# Interface replacements in an antibody Fv directed at arylsulfate sulfotransferase

A helical glutamate stood out in the site on arylsulfate sulfotransferase from Stutzerimonas balearica: the starting antibody Fv met it with a salt bridge, a hydrogen bond and close packing. Structures and binding effects alike were evaluated by computation, and none was measured.

Target sequence (possibly a single domain): MCNLYSSTDPSLYEHQTRSIRLQGAVTSVRLEREFWSILEEIAAGEGYGVPQFINQLYSEVILRRGEVGNLASLLRVVCTVYLTHGRQSARTLELLAMPARQRRGAASNAQA

Starting Fv: VH: QVQLQQSAAELARPGASVKMSCKASGYPFGFYSMHWIKQRPGQGLEWIGYISLINGDTEYNQKFRDKTTLTADKSSSTAYMQLSSLTSEDSAVYYCARQPPLLSSFKYWGQGTLVTVSA VL: QAVVTQESALTTSPGETVTLTCRSSTGAIADGHLVNWVQEKPDHLFTGLIGGTNNRLPGVPARFSGSLIGDKAALTITGAQTEDEAIYFCALEHKGIVVFGGGTKLTVL

A model of the two together, with the target as the first chain:
Amino acid sequence: MCNLYSSTDPSLYEHQTRSIRLQGAVTSVRLEREFWSILEEIAAGEGYGVPQFINQLYSEVILRRGEVGNLASLLRVVCTVYLTHGRQSARTLELLAMPARQRRGAASNAQA
Amino acid sequence: QVQLQQSAAELARPGASVKMSCKASGYPFGFYSMHWIKQRPGQGLEWIGYISLINGDTEYNQKFRDKTTLTADKSSSTAYMQLSSLTSEDSAVYYCARQPPLLSSFKYWGQGTLVTVSA
Amino acid sequence: QAVVTQESALTTSPGETVTLTCRSSTGAIADGHLVNWVQEKPDHLFTGLIGGTNNRLPGVPARFSGSLIGDKAALTITGAQTEDEAIYFCALEHKGIVVFGGGTKLTVL
Repeated sequence: MCNLYSSTDPSLYEHQTRSIRLQGAVTSVRLEREFWSILEEIAAGEGYGVPQFINQLYSEVILRRGEVGNLASLLRVVCTVYLTHGRQSARTLELLAMPARQRRGAASNAQA
Repeated sequence: QVQLQQSAAELARPGASVKMSCKASGYPFGFYSMHWIKQRPGQGLEWIGYISLINGDTEYNQKFRDKTTLTADKSSSTAYMQLSSLTSEDSAVYYCARQPPLLSSFKYWGQGTLVTVSA
Repeated sequence: QAVVTQESALTTSPGETVTLTCRSSTGAIADGHLVNWVQEKPDHLFTGLIGGTNNRLPGVPARFSGSLIGDKAALTITGAQTEDEAIYFCALEHKGIVVFGGGTKLTVL
């Protein structure tokens, strides 16, 4: 059973750096390739492209908290929340009941 | 195609309770929050509260805290609002509107449920 | 118990720029508040236009923009069109609590 985790396709955790303009400044964001794929899925669900989604998220975190500490970490946490509650809960709610326990303010976790 | 389909109009007596539904489709229901908004004839909008489908947390406008109960059933992708101890001031159209987590967006609204309270 | 105030009515003409404002009774909106703008057309047809104070939502025409002006939030329609005749609500969000304004009836003549 542990072999499943050690046999993960290396291309899924290869890093990909994208340049994104945030409030007039160009920022490089380096994430594992799988996280970029998840962000594309999240953004498409709102009708956004990934840069537009990241821009709105960034601006709202600034308005709520005054700063974004670590954007890459914030984005990874958003992807984790989505996988736990977004993608799975749409299908899981059709087939199985699932308790949802999730802390509000995912932006705070991204700063870690 | 995000859709929020609300339950049919309700006719009720003072002192009764009603429970209305908002069935969501076209998006991952458990990732979002559902807000509820009241509109009386010829008047603006009053925010009632929300339920987060991620963790089940609720927040209420203080005015409605003792009037309303917000619940949801993830397995049917349906949010519910119960109004108790009805009075004529509860006669209004009630809307559900979804909000994504971390983003402030009220893009998608249900069609409204009319509640009429008559003696 | 914030009260959110909007102009009750505004009139404009096709092609003109019009700005609707939203003010909070508790102070300047810039202090950790987020503003939504929502349009109501006849038969209770609601749709969001602006989220997060200045972010135009997907599919909303480019003539709509959100901003902060002084202590207030603003919705600007650059080049108003006859189909923009509607009621516009701002919703002020702070610490999970939402307060709607009274709405502005925009007439386009």

Numbering is sequential along each chain. Antibody residues are labelled heavy or light, and unlabelled residues, such as that glutamate, Glu46, belong to the target. Each mutant was made from and compared with the working design, the best so far, initially the starting Fv.

## Mutant 1: light G52E

Light Gly52, in CDR-L2, grazed Gln56, Glu60 and Leu63. Between light G52E and the working design, predicted binding favored the working design by a wide margin. The mutant could not be placed reliably on the target. Glutamate probably crowded a tight space while bringing a like charge close to Glu60.

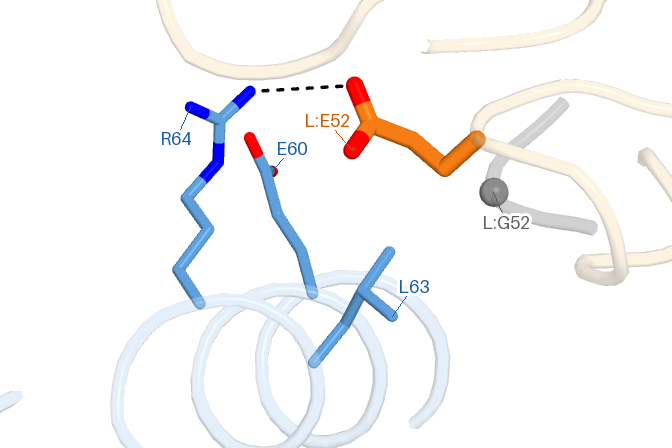
Light G52E near Glu60, Leu63 and Arg64, with the old side chain in gray, the new one in orange and target residues in blue. Each close-up shows one of several predicted models, with close polar atoms joined by dashes; the text counts only contacts that most of the models share.

## Mutant 2: heavy S104K and light G52M

Heavy Ser104, in CDR-H3, formed a backbone hydrogen bond with Glu60, which light Gly52 also brushed. Introducing lysine and methionine, respectively, reduced predicted binding. No dependable pose emerged. Either long side chain may have been too bulky for this spot.

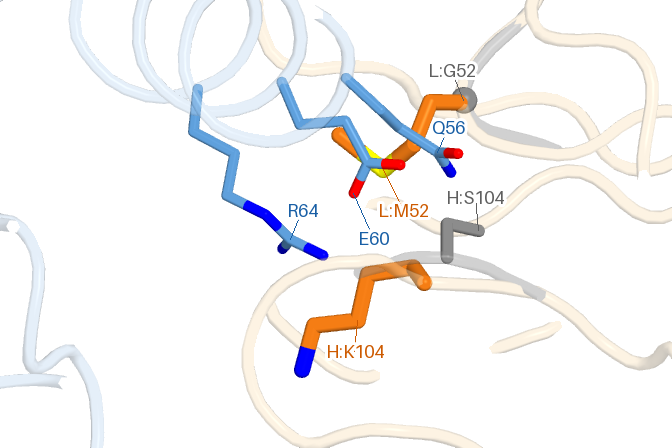
Light G52M and heavy S104K near Gln56, Glu60 and Arg64, with the mutant laid onto the earlier pose.

## Mutant 3: light L34W

Light Leu34, in CDR-L1, rested against Glu60, Leu63 and Arg64. After light L34W, the Fv was predicted to hold the target more loosely than the working design did. Its placement was uncertain, but the rigid indole plausibly overfilled a space suited to leucine.

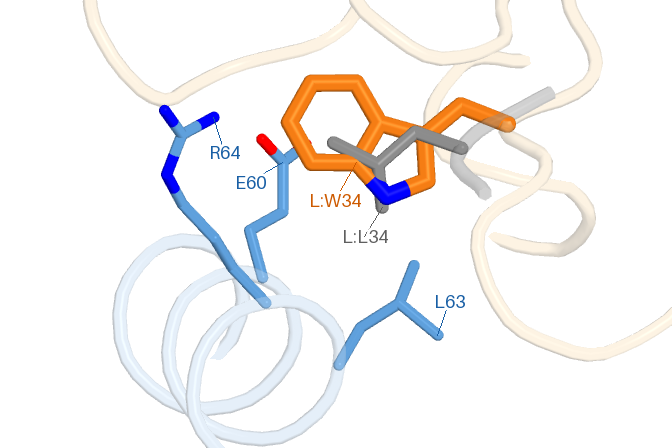
Light L34W beside Glu60, Leu63 and Arg64.

## Mutant 4: heavy L103M and light L34I

Heavy Leu103, in CDR-H3, lay against Phe53, Gln56 and Leu57, and light Leu34 against Glu60, Leu63 and Arg64. Compared with the working design, the double mutant had the advantage in predicted binding, and both replacements were carried forward.

Heavy Met103 kept the leucine's partners and added Tyr48, while light Ile34 gave up Glu60. Elsewhere, heavy Leu102 gained a backbone hydrogen bond to Arg64, and light Asn55 lost its bond to Ser59. Flexible methionine may have fitted the aromatic patch better, although neither replacement was tested alone.

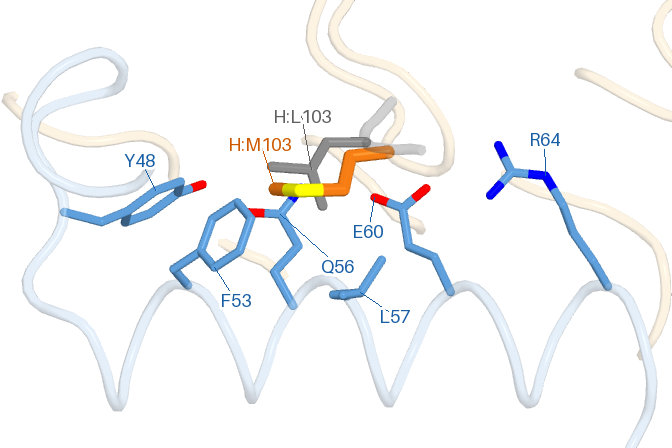
Heavy L103M among Tyr48, Phe53, Gln56 and Leu57.

## Mutant 5: heavy R98S, heavy S104L and light P58G

In CDR-H3, heavy Arg98 formed the salt bridge with Glu46, and heavy Ser104 now hydrogen-bonded to Gln56, Glu60 and Arg64. Light Pro58, in CDR-L2, covered Gly47 and Tyr48. Together, the replacements sharply reduced predicted binding and left no reliable pose. Loss of the charge pair, loss of the serine hydroxyl and a looser loop could each have contributed.

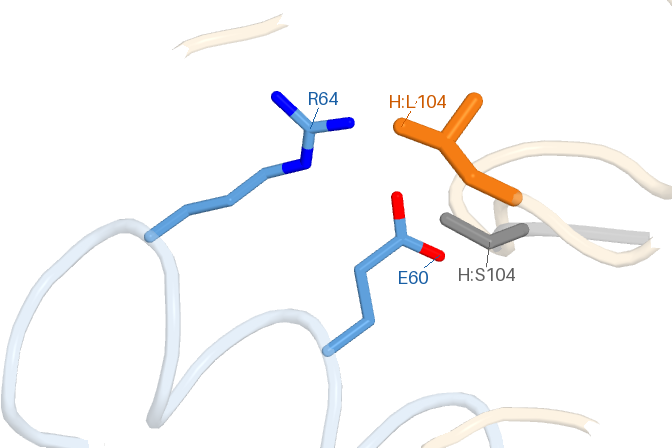
Heavy S104L beside Glu60 and Arg64.

## Mutant 6: heavy G30E and light G32K

Heavy Gly30, in CDR-H1, skimmed His85, and light Gly32, in CDR-L1, shared a main-chain hydrogen bond with Leu63. After both replacements, the modelled grip was looser than that of the working design.

Heavy Glu30 leaned on His85, but light Lys32 made no lasting contact, and heavy Ser104 lost a hydrogen bond to Glu60. The light-chain glycine may have permitted a backbone shape less accessible to lysine.

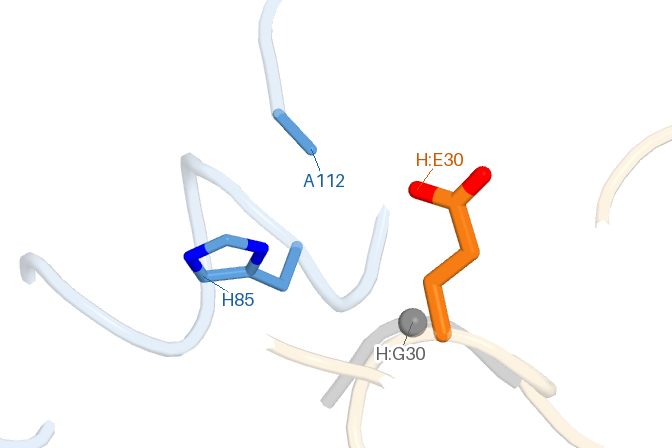
Heavy G30E with His85 and Ala112.

## Mutant 7: heavy Y27H and heavy I54M

Heavy Tyr27, in CDR-H1, just reached Ala90. Heavy Ile54, in CDR-H2, contacted Val81 and His85, with a backbone hydrogen bond to the latter. Against this mutant, the predicted advantage stayed with the working design.

The pose shifted, leaving heavy His27 grazing Glu46 and heavy Met54 against His85 alone. Heavy Phe31 lost Val81, and heavy Tyr32 lost its hydrogen bond to Glu46. These losses probably outweighed new CDR-H1 contacts with Tyr82, His85 and Gly86.

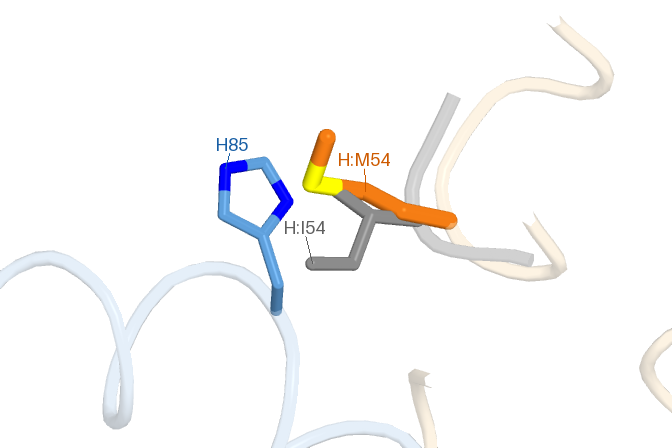
Heavy I54M beside His85, with the earlier Fv laid onto the new pose.

## Mutant 8: heavy F31H and heavy L102T

Heavy Phe31, in CDR-H1, sat against Ile42, Val81 and Tyr82. Heavy Leu102, in CDR-H3, touched Leu57 and made a backbone hydrogen bond with Arg64. The paired replacements greatly weakened computed binding, and the complex could not be modelled with confidence. Both put smaller, more polar side chains against a largely hydrophobic surface, a likely mismatch.

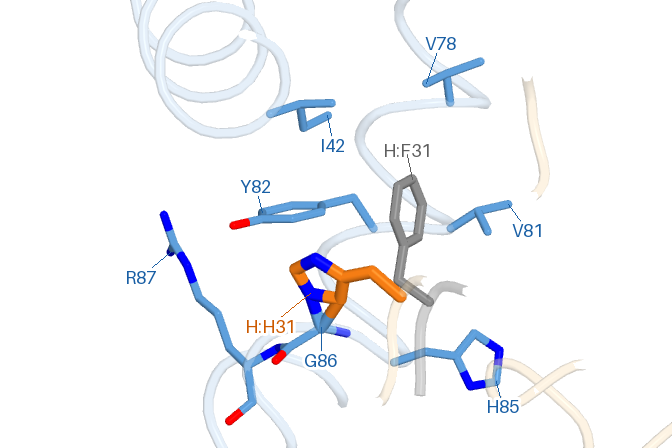
Heavy F31H near Ile42, Val81, Tyr82 and His85.

## Mutant 9: heavy K107R

Heavy Lys107, in CDR-H3, had no persistent target contact. After heavy K107R, the Fv was predicted to hold on about as tightly as the working design, and the replacement was not kept. Arginine donated a hydrogen bond to the Glu46 backbone, perhaps gaining little over the water it would displace.

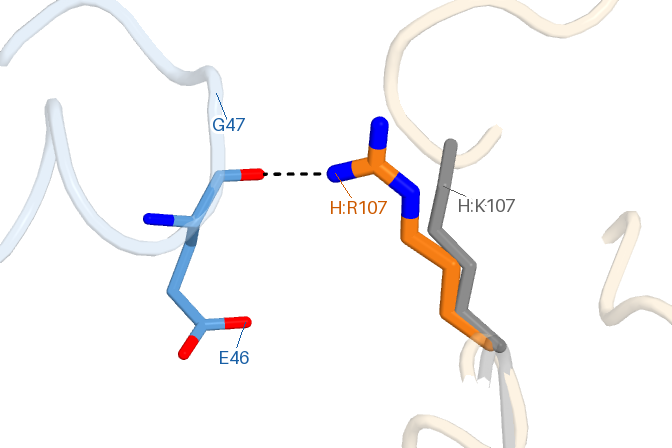
Heavy K107R near Glu46 and Gly47.

## Mutant 10: heavy P28T, heavy F31Y and heavy L102F

Heavy Pro28, in CDR-H1, contacted Tyr82, Gly86 and Ala90. Heavy Phe31 met Ile42, Val81 and Tyr82, and heavy Leu102 met Leu57 and Arg64. Predicted binding favored the triple mutant, which became the working design.

Heavy Thr28 hydrogen-bonded to the Gly86 backbone, heavy Tyr31 spanned Val81, Tyr82, His85 and Gly86, and heavy Phe102 settled on Val78 and Val81. Some contacts lapsed, including the bond between light Gly32 and Leu63. The new hydrogen bond and aromatic coverage of the valines offered plausible explanations, but their contributions could not be separated.

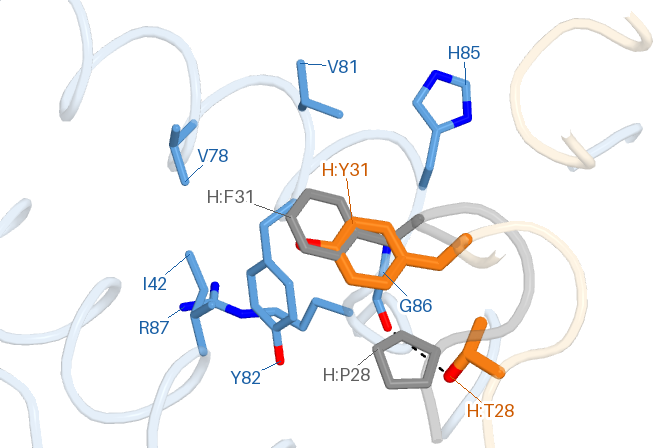
Heavy F31Y and P28T near Val81, Tyr82, His85 and Gly86.

## Mutant 11: heavy Y31H, heavy M103S and light E93Y

Heavy Tyr31 lay along Val81, Tyr82, His85 and Gly86, and heavy Met103 against Tyr48, Phe53 and Gln56. Light Glu93, in CDR-L3, formed a salt bridge with Arg64. The effect of replacing all three was a large drop in predicted binding.

In a shifted pose, heavy His31 kept the tyrosine's partners, heavy Ser103 retained only Gln56, and light Tyr93 made no stable contact. Losing the methionine's packing and the salt bridge probably mattered, though the histidine could not be ruled out.

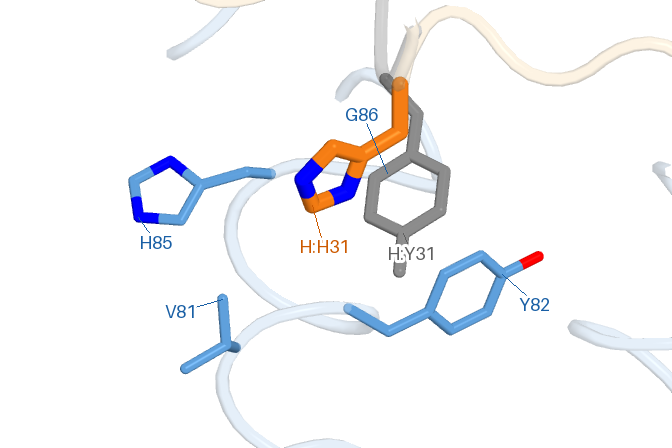
Heavy Y31H with Val81, Tyr82, His85 and Gly86, the earlier Fv laid onto the new pose.

## Mutant 12: heavy S104K, light L57F and light E93R

Heavy Ser104 made backbone hydrogen bonds with Gln56 and Glu60, light Leu57 in CDR-L2 brushed Tyr48, and light Glu93 paired with Arg64. After these replacements, the Fv was expected to bind far more loosely than the working design. No trustworthy pose was obtained. Added positive charge near Arg64 could have turned attraction into repulsion.

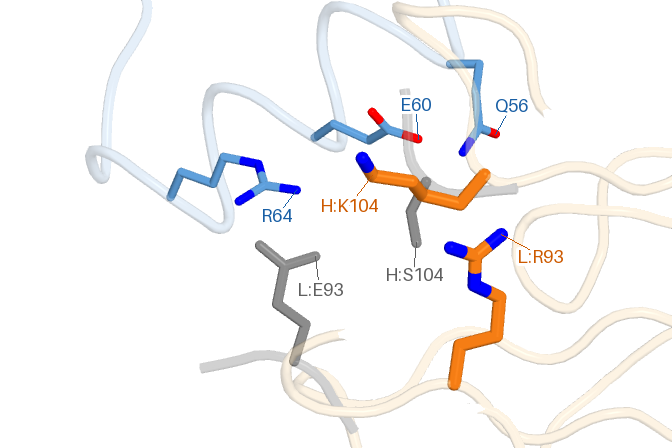
Heavy S104K and light E93R near Gln56, Glu60 and Arg64.

## Mutant 13: heavy Y31H and heavy S104F

Heavy Tyr31 covered Val81, Tyr82, His85 and Gly86, while heavy Ser104 bonded to Gln56 and Glu60. Against this pair of replacements, the working design held a large predicted advantage.

The Fv moved. Heavy His31 hydrogen-bonded to the Gly86 backbone but lost Val81 and His85, and heavy Phe104 kept only the backbone bond to Glu60. Heavy Phe102 left Val78 for Glu46, Tyr48 and Phe53. Bulk at heavy position 104 may have displaced the loop, although mutant 11, which shared heavy Y31H, gained the same heavy Phe102 contacts.

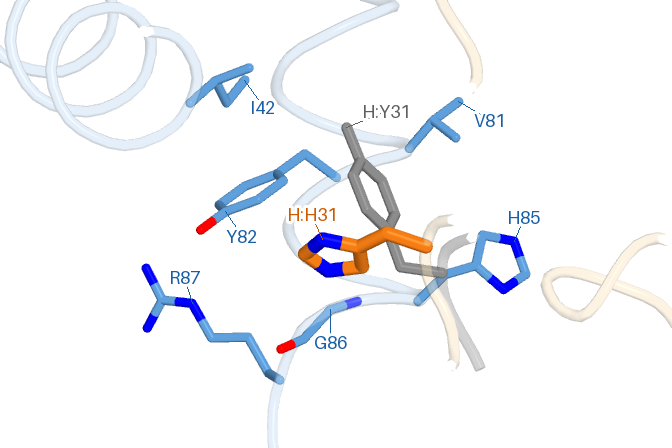
Heavy Y31H near Val81, Tyr82, His85 and Gly86.

## Mutant 14: heavy Y32R

Heavy Tyr32, in CDR-H1, lay against Glu46 and hydrogen-bonded to it. Heavy Y32R reduced predicted binding, even though arginine formed a salt bridge with Glu46 in a shifted pose. With heavy Arg98 already supplying a countercharge, another was probably worth less than the fit of the tyrosine ring.

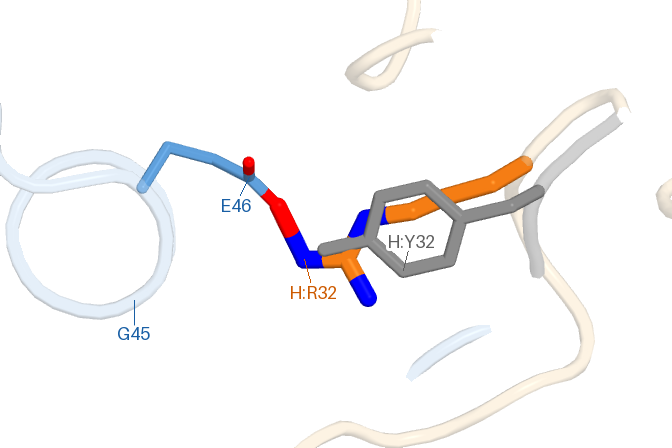
Heavy Y32R beside Gly45 and Glu46.

## Mutant 15: heavy Q99M

Heavy Gln99, in CDR-H3, made no sustained contact with the target. After heavy Q99M, the Fv was predicted to hold on more tightly than the working design, and the replacement was carried forward.

Methionine made no sustained contact either, but heavy Phe102 gained Phe53 and heavy Met103 gained Glu46. The benefit was presumably indirect, perhaps arising from internal packing that adjusted the loop.

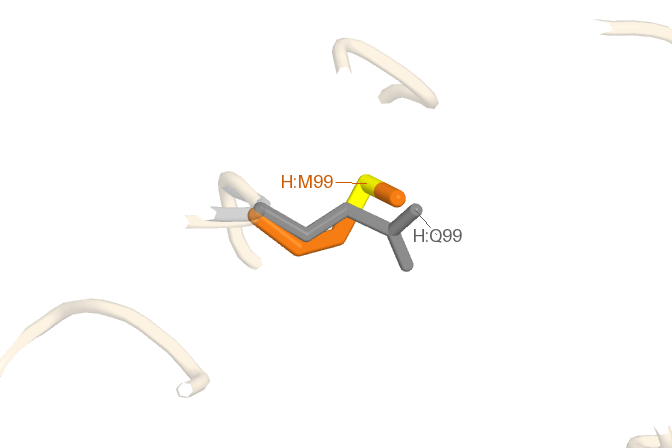
Heavy Q99M, with no target residue close enough to be drawn.

## Mutant 16: light H94Y

Light His94, in CDR-L3, had no regular partner on the target. Light H94Y and the working design tied in predicted binding, so histidine was retained. Tyrosine likewise found no partner, consistent with a position outside the interface.

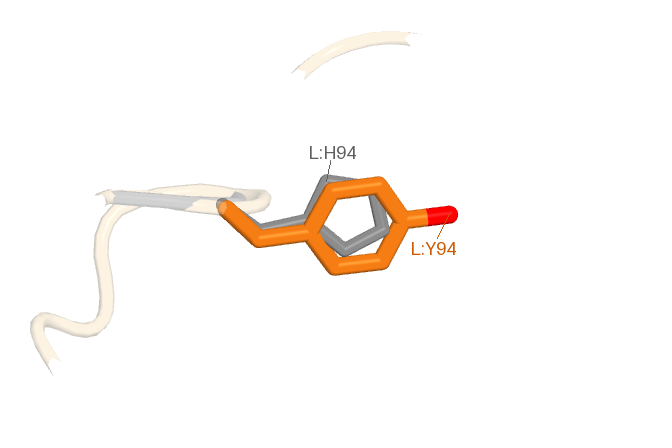
Light H94Y, with no target residue near enough to show.

## Mutant 17: heavy P100H and light I34H

Heavy Pro100, in CDR-H3, rested on Glu46, and light Ile34 on Glu60, Leu63 and Arg64. Placing histidine at both sites severely reduced predicted binding and left the pose unresolved. Removing proline may have relaxed the loop, while a polar ring may have substituted poorly for isoleucine.

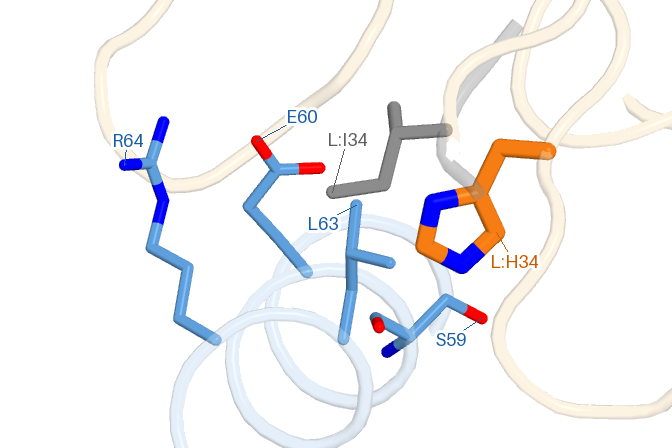
Light I34H near Ser59, Glu60, Leu63 and Arg64.

## Mutant 18: heavy G30D and light P58M

Heavy Gly30 lightly touched His85, and light Pro58 lay over Gly47 and Tyr48. After both replacements, the modelled hold was looser than that of the working design.

Heavy Asp30 still only grazed His85, while light Met58 contacted Glu46 and Gly47 but lost Tyr48. The missing proline–aromatic contact was one possible cause. Another was the acid at heavy position 30, a feature shared with mutant 6.

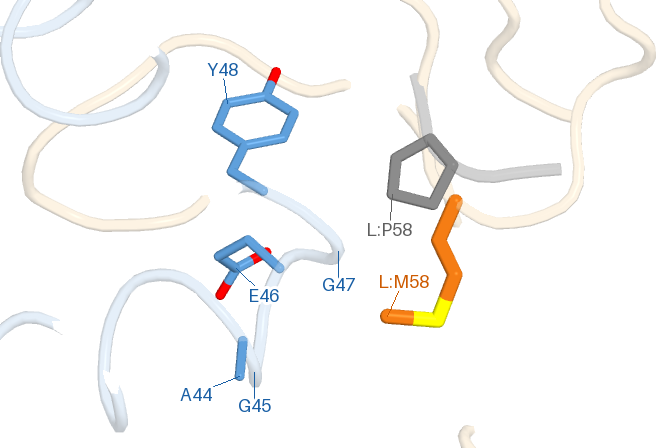
Light P58M near Glu46, Gly47 and Tyr48.

## The final design

Mutant 15 was the best design overall, with far better predicted binding than the starting Fv and a confidently modelled interface. It carried heavy P28T, F31Y, Q99M, L102F and L103M, together with light L34I.

Final Fv: VH: QVQLQQSAAELARPGASVKMSCKASGYTFGYYSMHWIKQRPGQGLEWIGYISLINGDTEYNQKFRDKTTLTADKSSSTAYMQLSSLTSEDSAVYYCARMPPFMSSFKYWGQGTLVTVSA VL: QAVVTQESALTTSPGETVTLTCRSSTGAIADGHIVNWVQEKPDHLFTGLIGGTNNRLPGVPARFSGSLIGDKAALTITGAQTEDEAIYFCALEHKGIVVFGGGTKLTVL

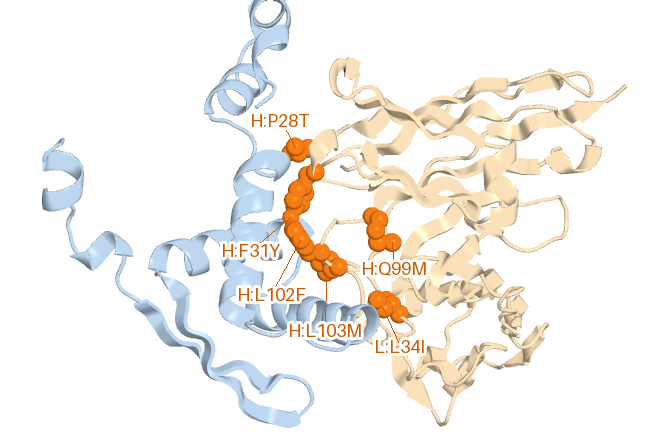
The whole final complex, with the target in pale blue, the Fv in pale orange and side chains that differ from the start as orange spheres.

## What the predictions favored

The predictions favored hydrophobic packing supported by complementary charges. Phenylalanine at heavy 102 covered Phe53, Leu57, Val78 and Val81, and methionine at heavy 103 reached Tyr48 and Phe53. Tyrosine at heavy 31 and isoleucine at heavy 54 met the helix end around His85, where threonine at heavy 28 bonded to the Gly86 backbone. Methionine at heavy 99, the only beneficial replacement tested alone, appeared to support CDR-H3 indirectly.

Glu46 was best served by heavy Arg98, Tyr32 and Pro100, and Arg64 by light Glu93. Near Glu60, the favored residues were small at heavy 104 and light 52, and branched and aliphatic at light 34. Proline at light 58 suited Gly47 and Tyr48.

Although much of the evidence came from combined replacements, the predictions argued against bulk near Glu60, removal of either salt bridge, smaller polar residues at heavy 31, 102 or 103, and charges in place of heavy Gly30 or light Gly32. Extra polar bonds to Glu46 brought no predicted gain, and the favored course was to preserve the packing already around it.